Mutating a minibinder against a Bacillota phosphoesterase

Target, a phosphoesterase from Bacillota (possibly one domain of it): MRLGVISDTHGVLRDEVIKNLEGCDYIIHAGDVGGEEIIKRLDKIARTFVVRGNNDGDSWGIKLPYYKEIEMDETLIYVVHKKDDIPSELREVDLVIYGHSHKYSEERIDNIIYLNPGSCGRKRFSLPLTMAIVDINIDRIDIRKIDIEG

Starting minibinder, 72 residues: MEIYRYTFEVEGKTYTVDIPGREEGSSASLKVGDKIYEVVVAGDRINVTVSEPDGYSSTYKKIPPLEVEKVQ

Backbone model:
Amino acid sequence: MRLGVISDTHGVLRDEVIKNLEGCDYIIHAGDVGGEEIIKRLDKIARTFVVRGNNDGDSWGIKLPYYKEIEMDETLIYVVHKKDDIPSELREVDLVIYGHSHKYSEERIDNIIYLNPGSCGRKRFSLPLTMAIVDINIDRIDIRKIDIEG
Amino acid sequence: MEIYRYTFEVEGKTYTVDIPGREEGSSASLKVGDKIYEVVVAGDRINVTVSEPDGYSSTYKKIPPLEVEKVQ
Repeated sequence: MRLGVISDTHGVLRDEVIKNLEGCDYIIHAGDVGGEEIIKRLDKIARTFVVRGNNDGDSWGIKLPYYKEIEMDETLIYVVHKKDDIPSELREVDLVIYGHSHKYSEERIDNIIYLNPGSCGRKRFSLPLTMAIVDINIDRIDIRKIDIEG
Repeated sequence: MEIYRYTFEVEGKTYTVDIPGREEGSSASLKVGDKIYEVVVAGDRINVTVSEPDGYSSTYKKIPPLEVEKVQ
């Protein structure tokens, strides 16, 4: 099972991002999408799970869930835009995916992986553009950080 | 504080790490060459993450330790 994991596109979907998403089984977008067309383009690549970011407040964006719970090959995934909105108790969750800060982060706390893929949309000052590819197998999770040249 | 020594095998090699505690989520890290091994207690098993400098990580779940020894 291969997941393309992105966040904070803010209305920009770069060709290099699309190329890295090709061949993924699913796409996870951790919010601040910046336009319904971004979701439509992602869905043409693979089935896309999207959560609402703090800037997705338009008529299409209010339809997005604030969080998503997904199971893949017995791996439980919790997706939410802001780190502060992660529940204090996560029953049997293996992987948390979030965004908001635009900074790639991978932490392990109490047997849970906390992944922020960073931002792959608009370049903001000196912050690099990034995404992640996550390969999920029974009892194994592989994560690859991908730097996007903007 | 109690310290437990875990001996385990991952990627065909054997490693030893001292973990302060044995409760769920107790952890420690070791660096071998350019790789970092993060070991986290998960019941009577461990989860081991092997991280490389190029931003690649592999998390191996439910590894049974070869040996667990109270050393403090």

The site centres on the target's stretch from Asp139 to Lys145. The binder's sixth strand runs antiparallel to it, with Gly55, Ser57, Thr59 and Lys61 pairing backbone to backbone with target Lys145, Ile143, Ile141 and Asp139, respectively. The surrounding target surface is rich in charge, including Asp94, Glu106, Arg108, Arg140 and Asp142, and a target loop presents Asn111 to the binder's fourth and fifth strands.

All structures and outcomes here are computed predictions, untested by experiment. Each variant is made from, and compared with, the best design so far, called the baseline. Mutations are always in the binder.

1. Q: Lys61 pairs with the backbone of target Asp139 and forms a salt bridge with target Asp94. What follows from changing lysine 61 to arginine? A: Predicted affinity is about the same, and the baseline stands. Arg61 keeps those contacts, hydrogen-bonds to target Thr75 and rests against target Ile141. Either positive side chain appears to suit this acidic corner.

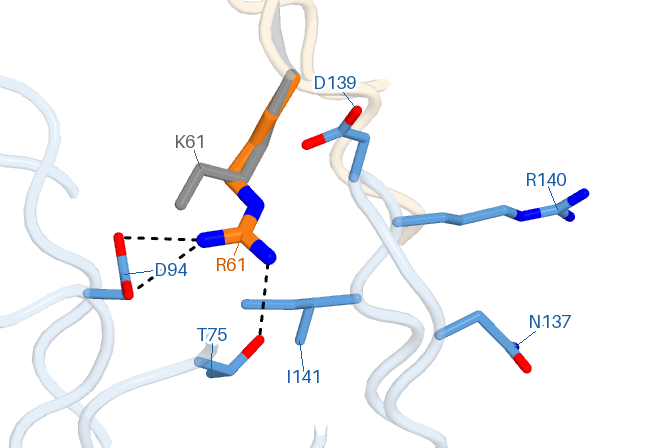
Lysine 61 (gray) to arginine (orange), with target residues including Thr75, Asp94 and Asp139 in blue. Each close-up shows one of several predicted models, with close polar atoms joined by dashes; the description keeps to bonds found in a majority of the models.

2. Q: Glu24 hydrogen-bonds to target Asn111, while Thr59 bonds to target Arg108 and touches target Ile113. How does glutamate 24 to aspartate fare alongside threonine 59 to isoleucine? A: Predicted binding is far weaker, and both are dropped. No reliable complex emerges. Isoleucine lacks a hydroxyl for Arg108 and aspartate may fall short of Asn111, so either could be responsible.

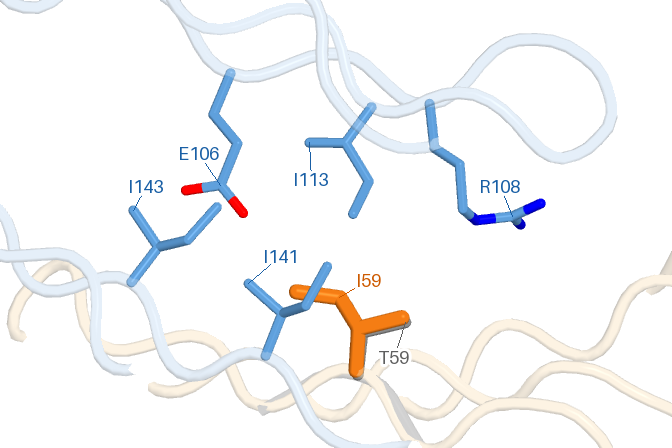
Threonine 59 to isoleucine, near target Arg108, Ile113 and Ile141.

3. Q: Thr49 and Tyr60 lie against and hydrogen-bond to target Arg108 and Arg140, respectively. What comes of threonine 49 to aspartate plus tyrosine 60 to aspartate? A: Predicted affinity falls steeply, so neither stays. The binder's placement becomes uncertain. Acids facing arginines look complementary, but charge may not repay the lost packing or the cost of stripping water from carboxylates.

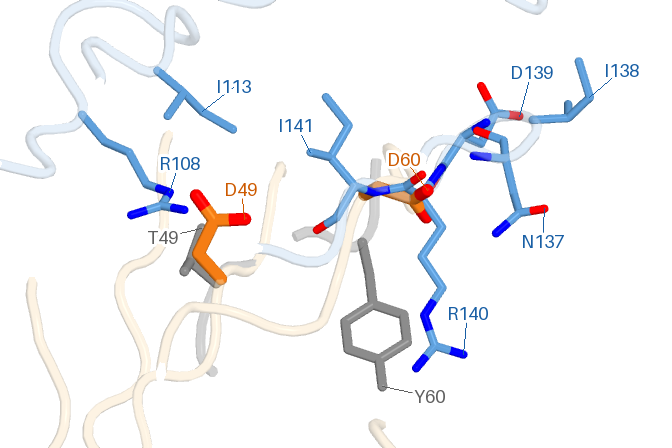
Threonine 49 to aspartate and tyrosine 60 to aspartate, laid onto the baseline pose near target Arg108 and Arg140.

4. Q: Val40 leans on target Asn111, and Asn47 hydrogen-bonds to it. What is the effect of valine 40 to leucine with asparagine 47 to glutamate? A: The pair is predicted to be tolerated, with about the same result, and the baseline stays. Both new residues take over their predecessors' roles, which may explain this, although Val41 loses its backbone hydrogen bond to Asn111.

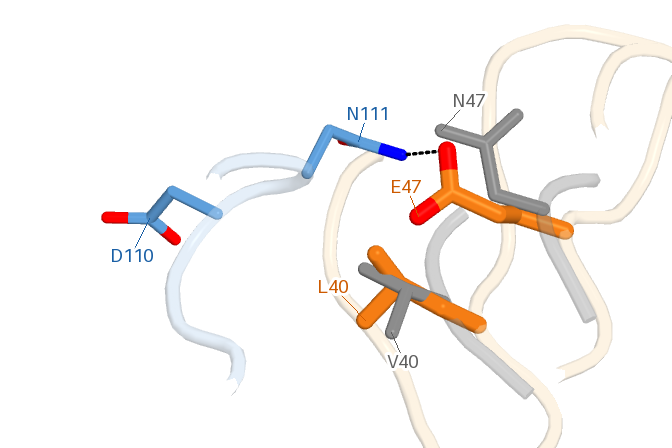
Valine 40 to leucine and asparagine 47 to glutamate, beside target Asp110 and Asn111.

5. Q: Ser57 hydrogen-bonds to target Glu106 and Arg108 and pairs with the backbone of target Ile143. What does serine 57 to proline do? A: It is predicted to be severely damaging and is discarded. No dependable binding mode remains. Proline has neither a hydroxyl nor a backbone amide hydrogen, so it probably disrupts side-chain bonding and strand pairing together.

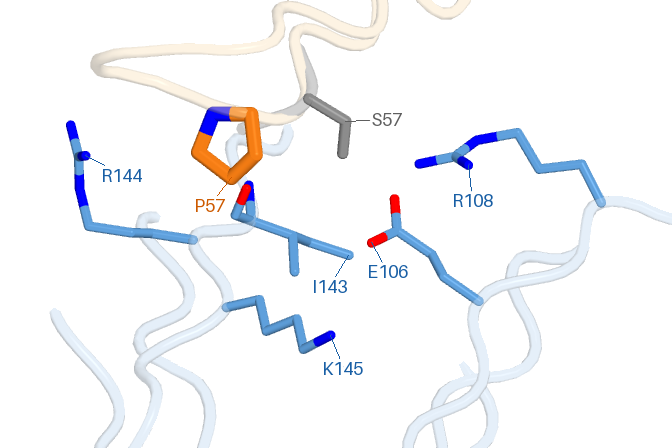
Serine 57 to proline, laid onto the baseline pose near target Glu106, Arg108 and Ile143.

6. Q: Val40 contacts target Asn111, and Lys61 bridges to target Asp94. What happens with valine 40 to glutamine and lysine 61 to histidine? A: The variant is predicted to bind much more weakly and is set aside. Its contacts cannot be assigned reliably. Histidine, shorter and mostly neutral, would probably give up the salt bridge, though the glutamine may also contribute.

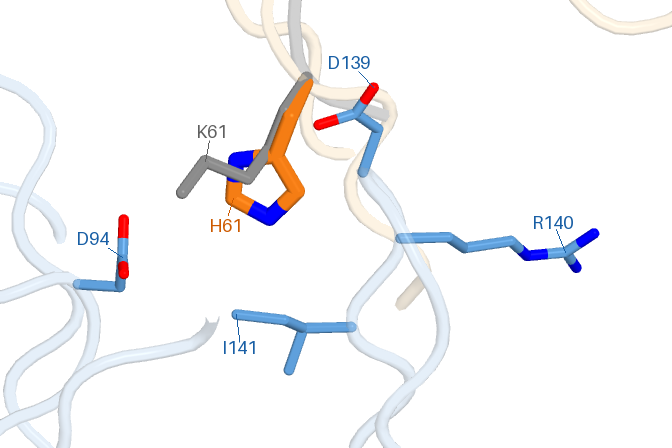
Lysine 61 to histidine, laid onto the baseline pose near target Asp94 and Asp139.

7. Q: Glu38 only grazes target Arg108, while Tyr56 lies across target Asp142 and Arg144. What results from glutamate 38 to leucine with tyrosine 56 to lysine? A: Predicted binding is essentially unchanged, and the baseline holds. Leu38 settles against Arg108, and Lys56 keeps contact only with Arg144. A gain may offset a loss, or both may matter little here.

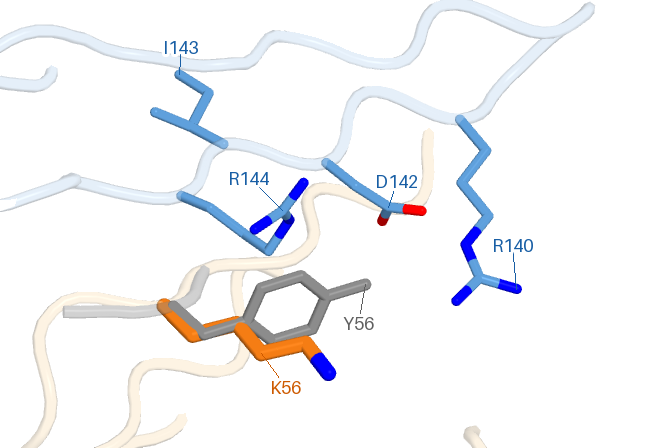
Tyrosine 56 to lysine, beside target Asp142 and Arg144.

8. Q: Gly25 brushes target Asp110 and Asn111, and Gly55 pairs with target Lys145. How does the binder take glycine 25 to serine plus glycine 55 to glutamine? A: Predicted affinity falls sharply, and both glycines are retained. The variant has no trustworthy docked position. Either site may need glycine's small size or its unusual backbone angles.

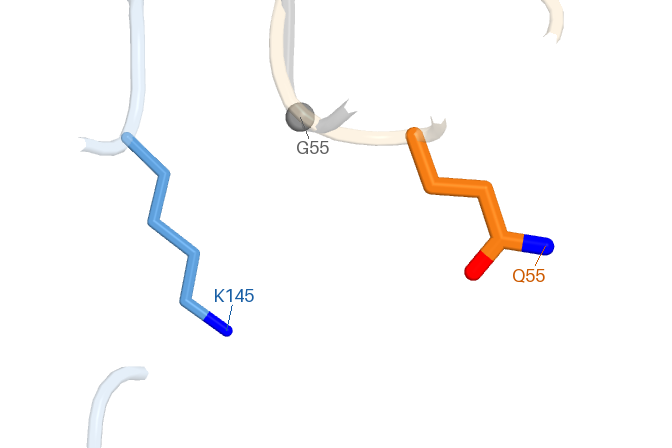
Glycine 55 to glutamine, next to target Lys145.

9. Q: Val40 sits against target Asn111, and Ser58 hydrogen-bonds to target Asp142. What about valine 40 to arginine with serine 58 to aspartate? A: Predicted binding is much weaker, so the pair is dropped. The interface is too uncertain to describe. Asp58 plausibly repels Asp142, and Arg40 may crowd the Asn111 loop, but their effects cannot be separated.

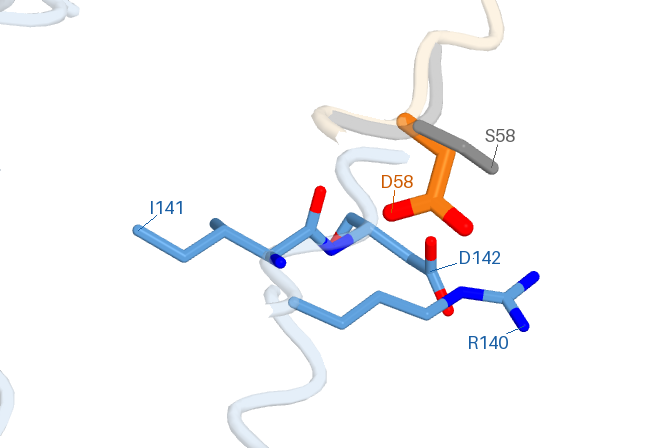
Serine 58 to aspartate, laid onto the baseline pose near target Arg140 and Asp142.

10. Q: Val40, in the fourth strand, rests on target Asn111. What does valine 40 to alanine do alone? A: Predicted affinity rises, and Ala40 enters the baseline. Alanine scarcely reaches Asn111, and binder Lys62 loses a salt bridge with target Asp139. These contacts do not explain the gain, though a smaller residue may fit more easily beside the loop.

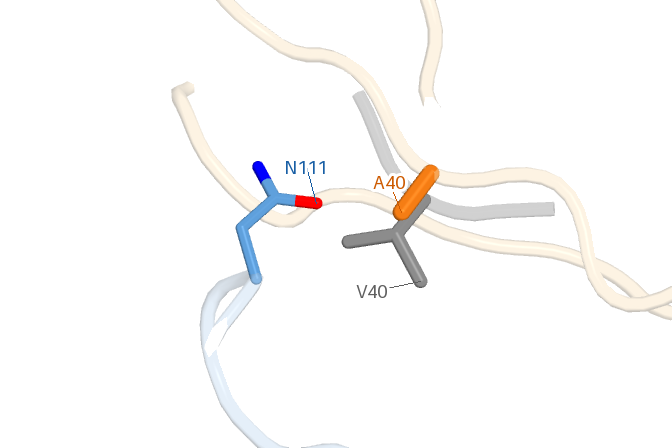
Valine 40 to alanine, beside target Asn111.

11. Q: Thr59 hydrogen-bonds to target Arg108, touches target Ile113 and pairs with target Ile141. What is the result of threonine 59 to aspartate? A: The variant is predicted to bind far more weakly, and threonine stays. Asp59 nevertheless forms a salt bridge with Arg108 and keeps the other contacts. Holding a charge beside isoleucines is probably costly, and aspartate suits a strand less well than threonine.

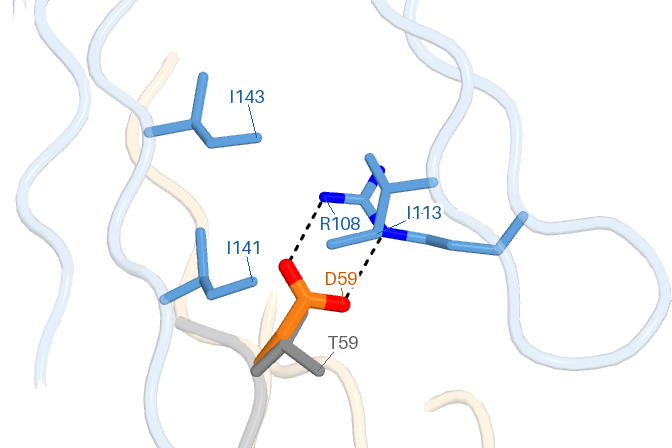
Threonine 59 to aspartate, among target Arg108, Ile113 and Ile141.

12. Q: The backbone of Val41 bonds to target Asn111, and Tyr60 lies against and bonds to target Arg140. What follows from valine 41 to glycine with tyrosine 60 to glutamine? A: Predicted binding is weaker, and neither is kept. Gly41 preserves the backbone bond, but the binder shifts. Gln60 takes the target partners of Thr59, Tyr56 replaces Gly55 opposite target Lys145, and binder Arg45 bridges to target Asp139. The strand appears to slip by one residue, perhaps because tyrosine no longer anchors it or because glycine loosens the sheet.

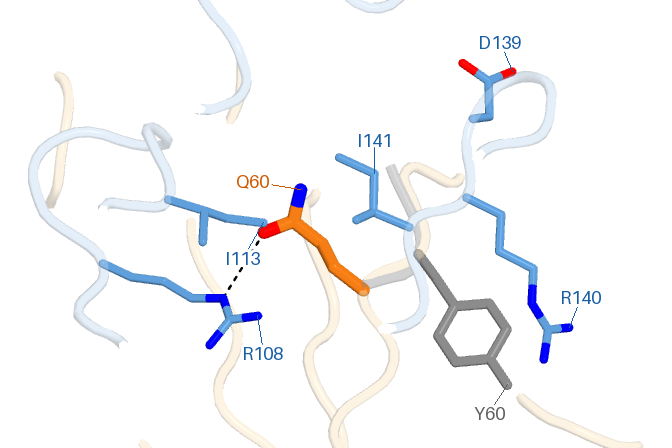
Tyrosine 60 to glutamine, with target Arg108, Ile113, Arg140 and Ile141.

13. Q: Glu38 hardly reaches target Arg108, and Lys61 engages target Asp94 and Asp139. How does glutamate 38 to leucine combine with lysine 61 to arginine? A: The pair is predicted to be advantageous and joins the baseline. Leu38 rests on Arg108, Arg61 adds a bond to target Thr75 while keeping the Asp94 salt bridge, and Lys62 regains its bridge to Asp139. Both mutations appear in earlier neutral variants, so the gain may depend on their combination, on Ala40 or on keeping Tyr56.

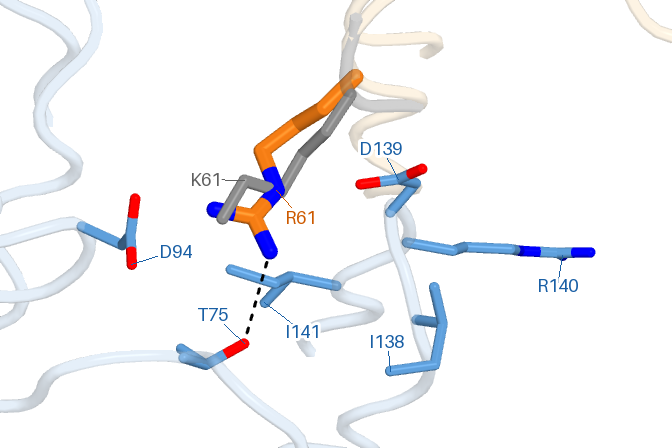
Lysine 61 to arginine, near target Thr75, Asp94 and Asp139.

14. Q: Val41 bonds through its backbone to target Asn111, and Arg61 engages target Thr75, Asp94 and Asp139. What comes of valine 41 to alanine plus arginine 61 to glutamate? A: Predicted affinity falls a long way, leaving the baseline as it is. No convincing bound arrangement is found. Repulsion between Glu61 and the target's aspartates is a likely cause, though Ala41 may share the blame.

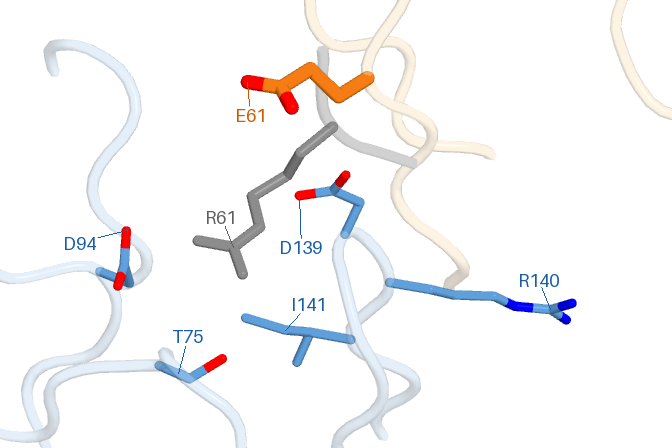
Arginine 61 to glutamate, laid onto the baseline pose near target Thr75, Asp94 and Asp139.

15. Q: Leu30, in the third strand, and Glu67, in the seventh, have no consistent contact with the target. What happens with leucine 30 to phenylalanine and glutamate 67 to asparagine? A: The variant is predicted to bind more tightly and becomes the baseline. Neither new residue makes lasting target contact either. Elsewhere, Ser58 gains a hydrogen bond to target Arg140, and Arg61 bonds to the backbone of target Asn137 and Ile138. Thr59 leaves target Ile113, Tyr60 loses its hydrogen bond to Arg140, and the Lys62 salt bridge disappears. An indirect effect through the binder's fold is possible, but the cause is unclear.

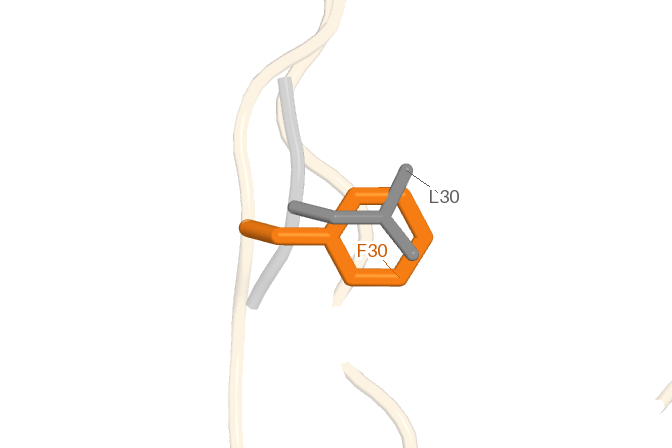
Leucine 30 to phenylalanine, with no target residue near enough to draw.

16. Q: Tyr60 lies on target Arg140, and Arg61 hydrogen-bonds to target Thr75 and the target backbone from Asn137 to Asp139. What is the effect of tyrosine 60 to aspartate with arginine 61 to phenylalanine? A: The pair is predicted to be very damaging and is rejected. The binder moves, with Asp60 bridging to target Arg108 and pairing with target Ile141, and Phe61 resting on Arg140. Leu38 and Thr49 lose their packing and hydrogen bond to Arg108, respectively, and Gly55 unpairs from target Lys145. The strand again seems to slip, and its new salt bridge apparently cannot compensate.

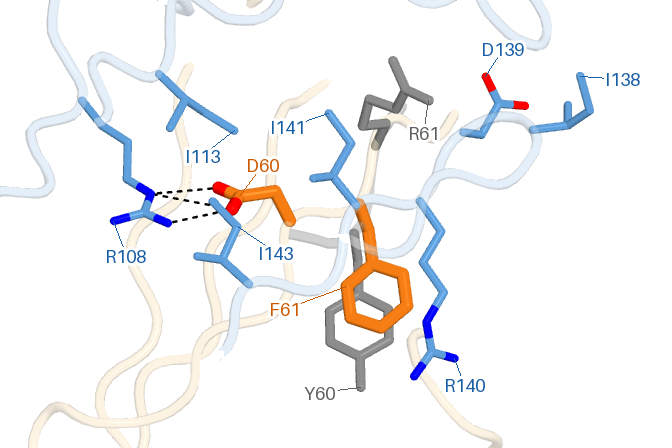
Tyrosine 60 to aspartate and arginine 61 to phenylalanine, with target Arg108, Arg140 and Ile141.

The best design is variant 15, which carries Phe30, Leu38, Ala40, Arg61 and Asn67 and is predicted to bind far more tightly than the start, through a confidently modelled interface.

Final sequence: MEIYRYTFEVEGKTYTVDIPGREEGSSASFKVGDKIYLVAVAGDRINVTVSEPDGYSSTYRKIPPLNVEKVQ

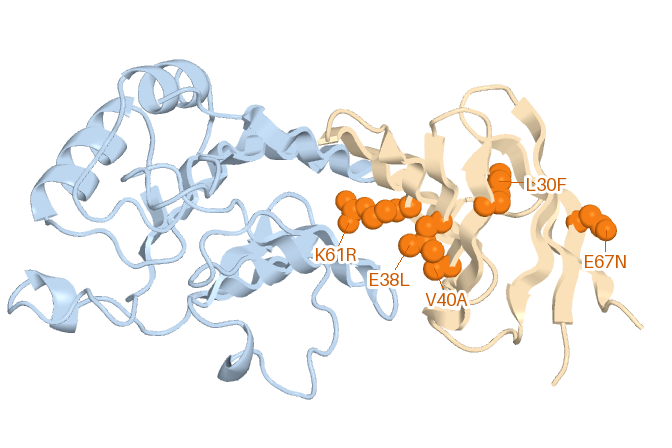
The final complex, with the target pale blue, the binder pale orange and side chains that differ from the start as orange spheres.

Against this target, the predictions favor a binder strand paired in register with target Asp139 to Lys145 through positions 55, 57, 59 and 61. They favor small hydroxyl side chains facing the charged surface: Thr49, Ser57 and Thr59 toward target Arg108, and Ser58 toward target Arg140 and Asp142. Tyr60 lies on Arg140, and position 61 does best with a long, positive hydrogen-bond donor. Beside target Asn111, alanine is preferred to valine at position 40. Leu38 against Arg108, like Phe30 and Asn67 outside the interface, has support only in combination.

The predictions disfavor proline at 57 and aspartate at 59, each tested alone. Paired mutations suggest, less firmly, avoiding acids at 49, 58, 60 and 61 and leaving the glycines at 25 and 55 in place. An extra salt bridge is no guarantee of stronger predicted binding, and keeping the strand aligned appears to matter more.